Designing a nanobody against a tRNA methyltransferase domain protein

The target is a tRNA (guanine-N(1)-)-methyltransferase C-terminal domain-containing protein from Myxococcota, possibly just one domain of it.

Target sequence: MRLALALVHYPVLDRSGETVTTAITNLDLHDMARSARTYGAERLFVVHPVAAQRALAERIKEHWVLGSGKRRIPDRAVALDVLSVVPSLDDVYSALSGSGRRGVEVWTTAAASRGLPVTSYAATRARLAQASDPVVILFGTGWGLAPEVIADADVRIEPIRAEASTGYNHLSVRAACAITLDRLLGDRNAG

Starting nanobody sequence: QVQLVESGGGLVQAGGSLRLSCAASGFTISRYFTGWYRQAPGKQRELVAAIISDGLTHYADFVEGRFTISRGNAKNTVYLQMNSLSVEDTAVYYCATYIANDEGILREYWGQGTQVTVSS

Folding the sequences together gives this model.
């Protein structure tokens, strides 16, 4: 099983539904990288079209890999853990497969049904167990992935819903990632 | 109000040098990314060089060591020193910054541009 995650800053939506680019945050990278390591994802891609933002992500990665107070090791490349910074979704797919998009199972989370079919967590777990192509799960920042990205996905995982009906359904990308990974890969025998 | 004003463009002979300035107001330039971009007639705008808050720099491949981006924090200004200029460097040069709003939406701010013309 090959599983990767992608934190997507473009193309995503703002509150009004327009396509925008969001800023990279230290908190998102830190928390999602820890979730990726915890659940055995081979890679966390950070997708951002702006070179300045990718440089910021590289600085955060360097700090996280080296830890606080750690000396640099000048003669060695810093061992890269799960984090890879790329300009576009196409770069994610090319990194995972020589066939590009065609060779990758692209999965999204759905915040709500948009008339497109969604897949239950049970069915998604079964599909993951049988996957022969690498799987990448896309997580959108802002108000979510642009519609064309969702429409292109091979799987749209059902929305995360609480048992209580609060009317509020706007989890942070970090929380959506952790909950999704636990529902797909968590130890269900521990309760 | 965020503003960027470029200066220092002009006509220069091939092999010559120019120094561009990007003066910022309404924000502290050293706290954010600043990039120099250029656009030649009929071409897409392209990144030339960038500097981020910790002083890390980035250059496009076509720069080939000829340009240096730097920052004067006391003057709230970013500079682009351009050496060994060729006719292919003829373009309008823009500076830009990216500032996230309270919702994390990245907003871009551009200067008016300054013309650089390199004669053979």

The site on the target includes a helical stretch from Ala51 to Ile60, a loop from Thr21 to Ala23, and nearby residues such as Asp14, Arg15, Val20, Val50 and Trp143. Numbering is sequential along each chain and follows no antibody scheme. Every structure and outcome here is computed, and none is measured.

1. What happens when the binder's arginine 31 changes to tyrosine in CDR1, and isoleucine 52 to serine in CDR2? Prediction: binding is stronger, and both changes enter the running best. Neither residue at position 31 has a lasting contact with the target. Ile52 grazes the target's Leu56 and Arg59, whereas Ser52 grazes only Leu56. Elsewhere, binder Phe33 gains contact with target Leu56, and binder Leu47 with target Ala51. The smaller serine may let the helix settle closer, but neither change can be credited alone.

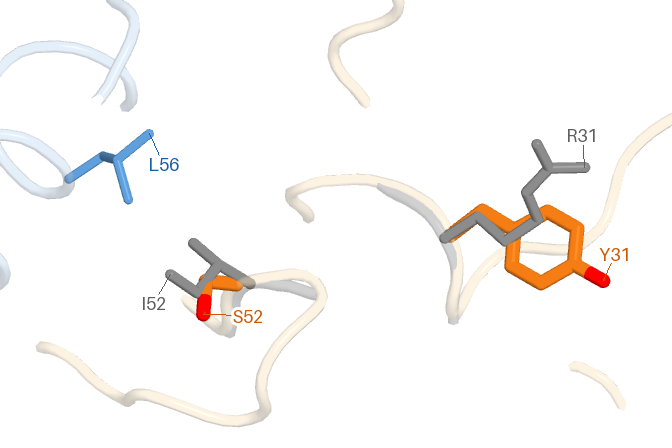
Arginine 31 to tyrosine and isoleucine 52 to serine, with the old binder laid onto the new pose, old side chains in gray, new ones in orange and target Leu56 in blue. Only one of the repeated predictions is pictured each time, with dashes for its possible hydrogen bonds; a bond that most other predictions lack is treated as absent in the text.

2. What does changing phenylalanine 33 to valine in CDR1 do? Prediction: computed binding is much stronger, and Val33 is carried forward. The phenylalanine lies against the target's Ala52 and Leu56. Valine keeps only the Leu56 contact, while binder Ala50 now reaches that leucine too. The ring probably takes up room that the helix needs to approach the binder.

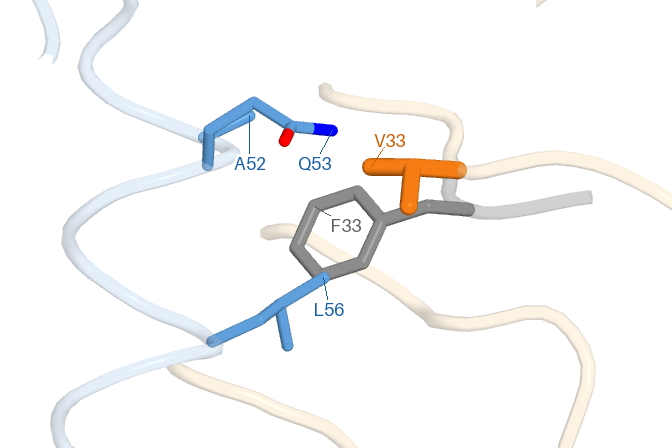
Phenylalanine 33 to valine, beside target Ala52, Gln53 and Leu56.

3. How does isoleucine 105 to asparagine fare in CDR3? Prediction: modelled binding is weaker, so isoleucine stays. Isoleucine rests on the target's Asp14 and Val20, and asparagine only on Val20. A polar amide may be a poorer partner for that valine, and it also lacks isoleucine's branch next to the backbone.

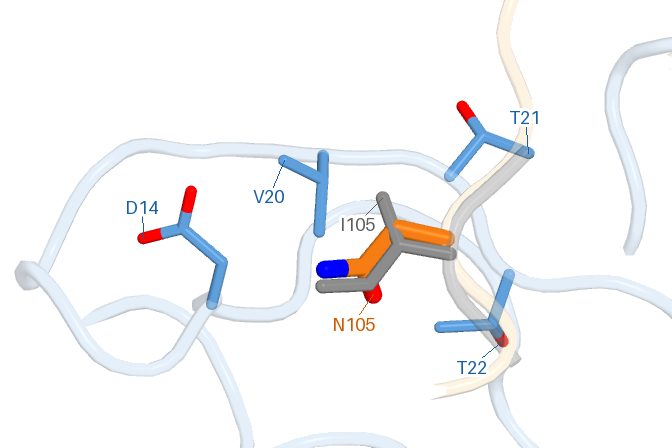
Isoleucine 105 to asparagine, with target Asp14, Val20, Thr21 and Thr22.

4. Does changing threonine 57 to glutamate in CDR2 matter? Prediction: binding is about the same, and the running best keeps threonine. Both residues hydrogen-bond to target Arg59 through their backbone, which needs no particular side chain. The added negative charge forms no salt bridge.

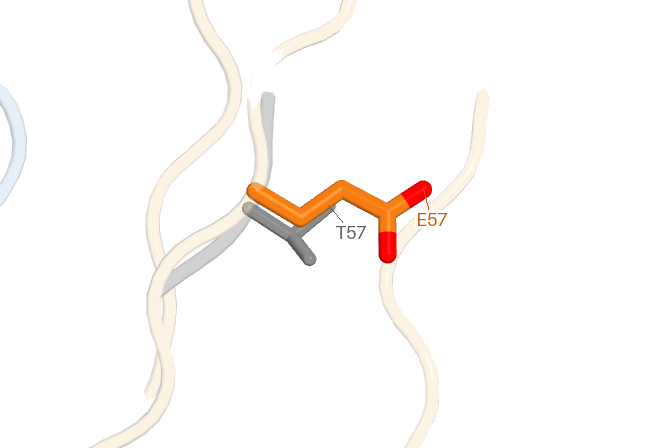
Threonine 57 to glutamate, with no target residue close enough to draw.

5. What follows from leucine 56 to phenylalanine in CDR2 together with glutamate 103 to serine in CDR3? Prediction: the pair weakens computed binding, and neither is kept. Phenylalanine trades leucine's contact with target Arg59 for Ile60 and His63. Serine touches target Trp143 but cannot form glutamate's salt bridge with target Arg15. Losing that charge pair is a plausible cause, though this step does not separate the changes.

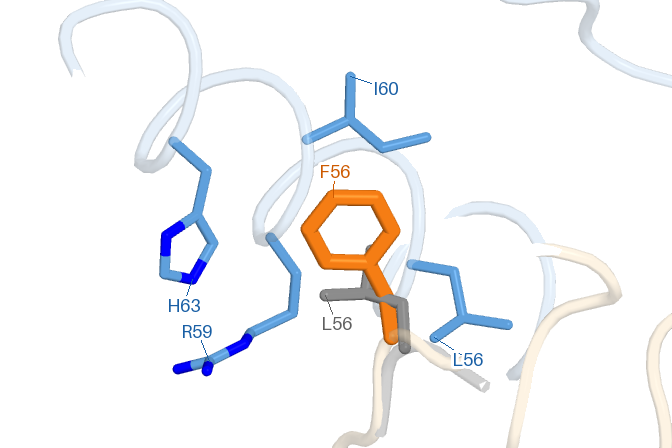
Leucine 56 to phenylalanine, among target Leu56, Arg59, Ile60 and His63.

6. What about the binder's isoleucine 105 to leucine? Prediction: expected binding is weaker, and the running best stands. Leucine keeps the contact with target Asp14 but loses Val20. The two side chains are equal in size and similarly hydrophobic, so the position of the branch seems to matter.

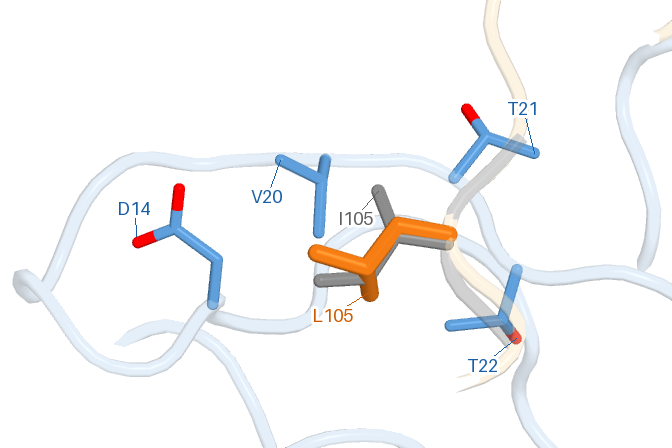
Isoleucine 105 to leucine, near target Asp14, Val20, Thr21 and Thr22.

7. How does the interface respond to histidine 58 to alanine in CDR2? Prediction: modelled binding grows stronger, and Ala58 joins the running best. Histidine touches only the target's Ala55, whereas alanine meets Ala55, Leu56 and Arg59. The binder's Leu56 also gains contact with the target's Leu56. A smaller residue touching more of the helix suggests a closer fit.

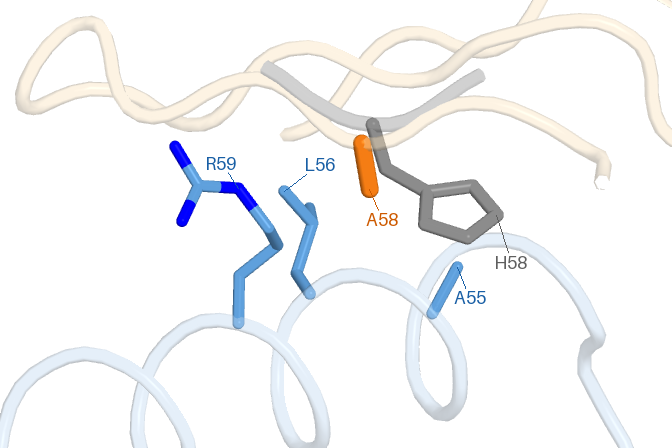
Histidine 58 to alanine, facing target Ala55, Leu56 and Arg59.

8. What if the binder's threonine 57 changes to isoleucine, and glycine 104 to alanine in CDR3? Prediction: computed binding hardly moves, and neither is adopted. Position 57 keeps its backbone hydrogen bond to target Arg59, and position 104 its backbone pairing with target Ala23. Binder Leu56 additionally reaches target Ile60, without evident benefit.

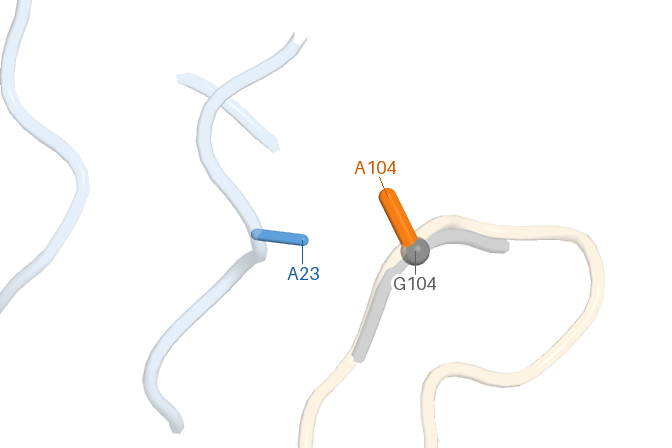
Glycine 104 to alanine, beside target Ala23.

9. What does the binder's leucine 56 to phenylalanine do alone? Prediction: binding is essentially unchanged, so leucine remains. The ring gives up the target's Leu56 and Arg59 for His63, apparently an even trade. This points toward the loss of binder Glu103 as the cost in step 5, although that design still had His58.

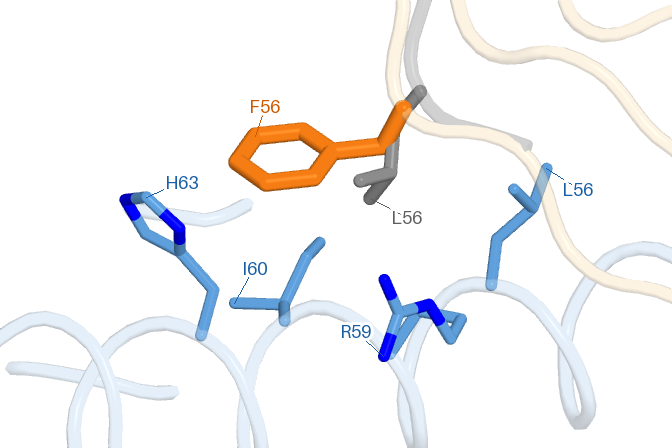
Leucine 56 to phenylalanine, with target Leu56, Arg59, Ile60 and His63.

10. How does the binder's isoleucine 105 to threonine compare? Prediction: modelled binding holds level, and isoleucine is retained. Threonine touches target Val20 and loses Asp14, just as asparagine does, so contacts alone do not explain their different outcomes. Threonine and isoleucine both branch at the beta carbon, unlike asparagine and leucine, and that shape may be what suits this position.

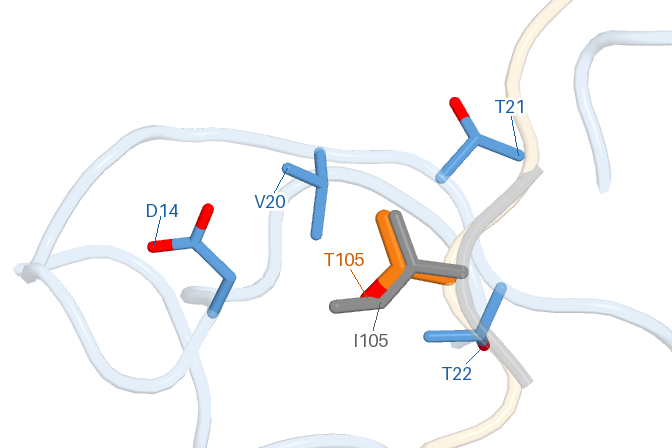
Isoleucine 105 to threonine, alongside target Asp14, Val20, Thr21 and Thr22.

11. What comes of the binder's alanine 58 to glycine with leucine 106 to proline in CDR3? Prediction: expected binding is much weaker, and both are set aside. In the running best, Ala58 sits against the helix, while Leu106 lies on the target's Thr21, Thr22, Ala23 and Gln53 and pairs its backbone with Thr21. The variant cannot be placed reliably on the target, so its contacts are unknown. Proline has no backbone NH to donate and glycine lacks alanine's methyl group, so either or both could be responsible.

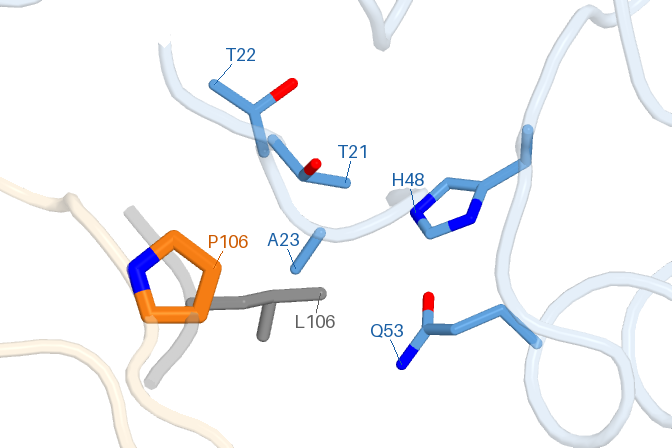
Leucine 106 to proline, with the variant laid onto the earlier design's pose near target Thr21, Thr22, Ala23, His48 and Gln53.

12. Where do the binder's valine 33 to glutamine and leucine 106 to methionine lead? Prediction: computed binding is similar, and the running best is unchanged. Glutamine keeps the contact with target Leu56 and hydrogen-bonds to Gln53. Methionine retains leucine's contacts and adds target His48 and Val50. Binder Glu103 gains a hydrogen bond to target Trp143, and binder Leu56 shifts from target Leu56 to Ile60. Together, these extra contacts bring no clear gain.

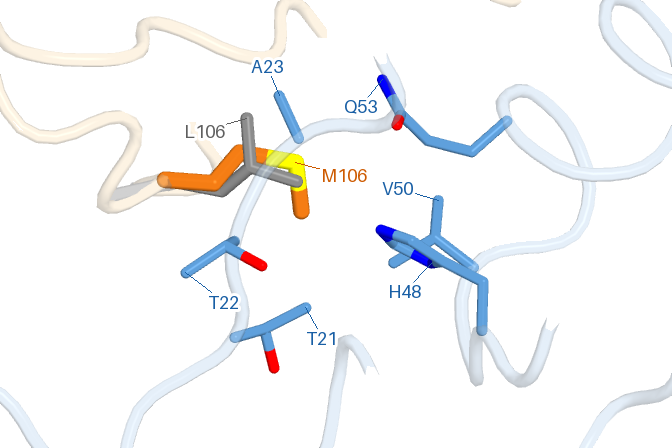
Leucine 106 to methionine, among target Thr21, Thr22, Ala23, His48, Val50 and Gln53.

13. What is the effect of the binder's leucine 106 to serine? Prediction: binding stays about level, and leucine is kept. Serine rests only on target Thr22, but the backbone bond to Thr21 survives. Binder Glu103 gains packing and a hydrogen bond with target Trp143, and binder Leu56 reaches target Ile60. These may compensate, or the backbone may simply matter more here than the side chain.

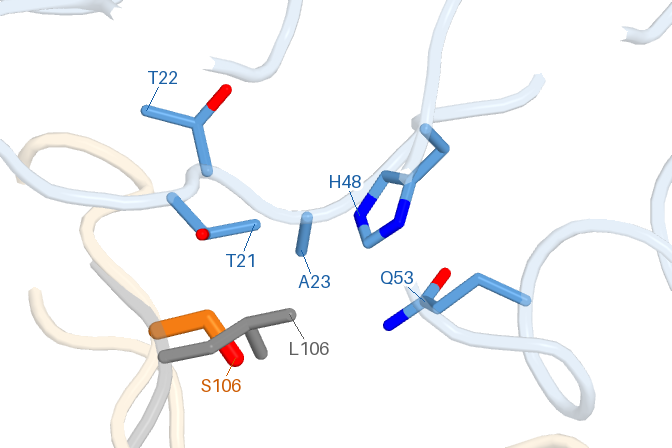
Leucine 106 to serine, with target Thr21, Thr22, Ala23, His48 and Gln53.

14. Does the binder's glycine 104 to threonine make a difference? Prediction: there is little change in modelled binding, so glycine stays. The backbone bond with target Ala23 persists, while binder Leu56 picks up target Ile60 and binder Glu103 touches target Trp143. As with alanine, there appears to be room for a side chain but no reward for it.

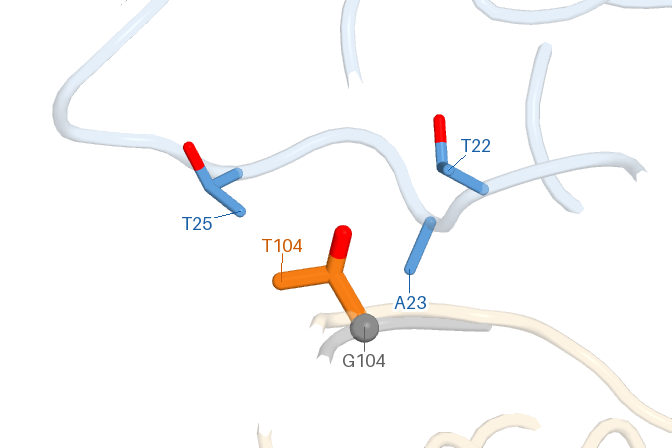
Glycine 104 to threonine, near target Thr22, Ala23 and Thr25.

15. How do the binder's leucine 56 to phenylalanine and alanine 58 to tyrosine fare together? Prediction: computed binding is weaker, and neither is carried forward. Position 56 moves from the target's Leu56 and Arg59 to Ile60 and His63. Tyrosine, like the earlier histidine, touches only target Ala55. Since phenylalanine alone is neutral in step 9, the likely cause is the bulky ring at 58 holding the helix away.

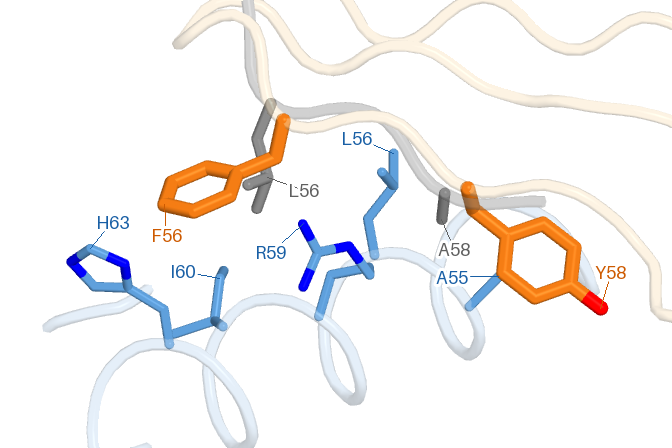
Leucine 56 to phenylalanine and alanine 58 to tyrosine, facing target Ala55, Leu56, Arg59, Ile60 and His63.

16. What happens with the binder's leucine 56 to isoleucine? Prediction: expected binding is much the same, leaving leucine in place. Isoleucine still lies against target Arg59 but loses target Leu56, a contact that seems dispensable from this position.

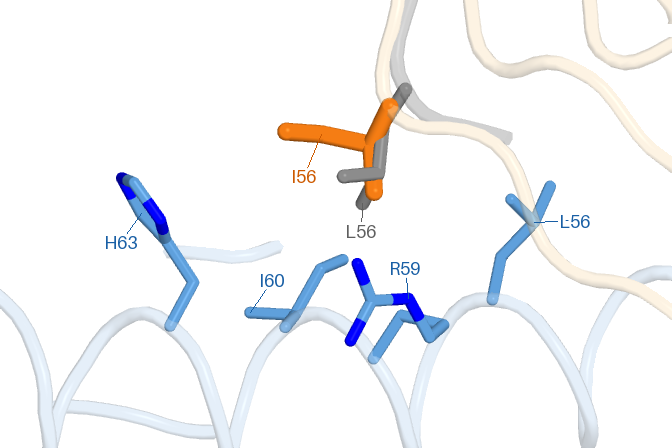
Leucine 56 to isoleucine, beside target Leu56, Arg59, Ile60 and His63.

17. What results from serine 52 to arginine and leucine 56 to valine in CDR2? Prediction: modelled binding is comparable, and neither is taken up. Serine touches target Leu56; arginine keeps that contact, adds Ile60 and hydrogen-bonds to target Asn26. Valine only brushes the target's Leu56 and Arg59. A gain may offset a loss, and position 52 evidently need not be small in this pairing.

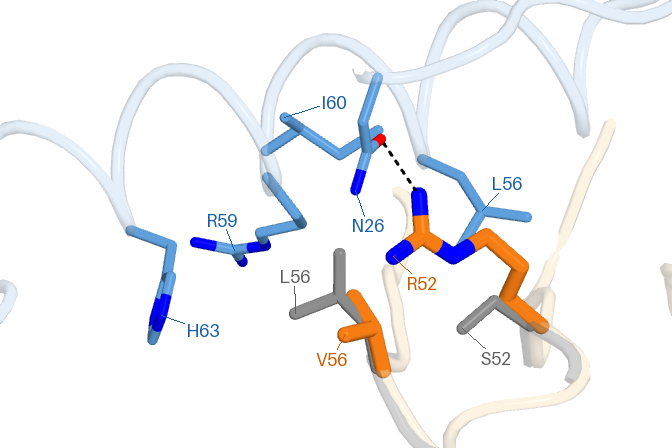
Serine 52 to arginine and leucine 56 to valine, with target Asn26, Leu56, Arg59, Ile60 and His63.

The best design overall is that of step 7, with predicted binding much stronger than at the start. It carries arginine 31 to tyrosine, phenylalanine 33 to valine, isoleucine 52 to serine and histidine 58 to alanine, and its interface is modelled with confidence.

Final sequence: QVQLVESGGGLVQAGGSLRLSCAASGFTISYYVTGWYRQAPGKQRELVAAISSDGLTAYADFVEGRFTISRGNAKNTVYLQMNSLSVEDTAVYYCATYIANDEGILREYWGQGTQVTVSS

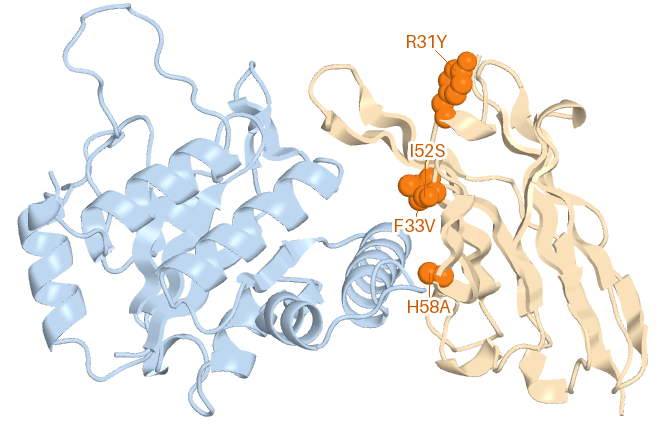
The whole final complex, with the target in pale blue, the binder in pale orange and side chains that differ from the start as orange spheres.

Against the target's helix, the predictions favor a binder surface with valine at 33 and alanine at 58, avoiding aromatic rings at both. Around them, binder Leu47, Ala50, Ser52 and Tyr98 cover the target's Val50, Ala51, Ala52 and Leu56, while binder Tyr37 hydrogen-bonds to the backbone of target Ala52. Binder position 56 accepts several hydrophobic side chains, and 57 makes its contact through the backbone.

In CDR3, the predictions favor backbone pairing from positions 104 and 106 to target Ala23 and Thr21, a beta-branched residue at 105 against target Val20, and probably glutamate at 103 opposite target Arg15. Side chains at 104 and 106 can vary. The predictions argue against asparagine or leucine at 105, and most strongly against proline at 106 combined with glycine at 58.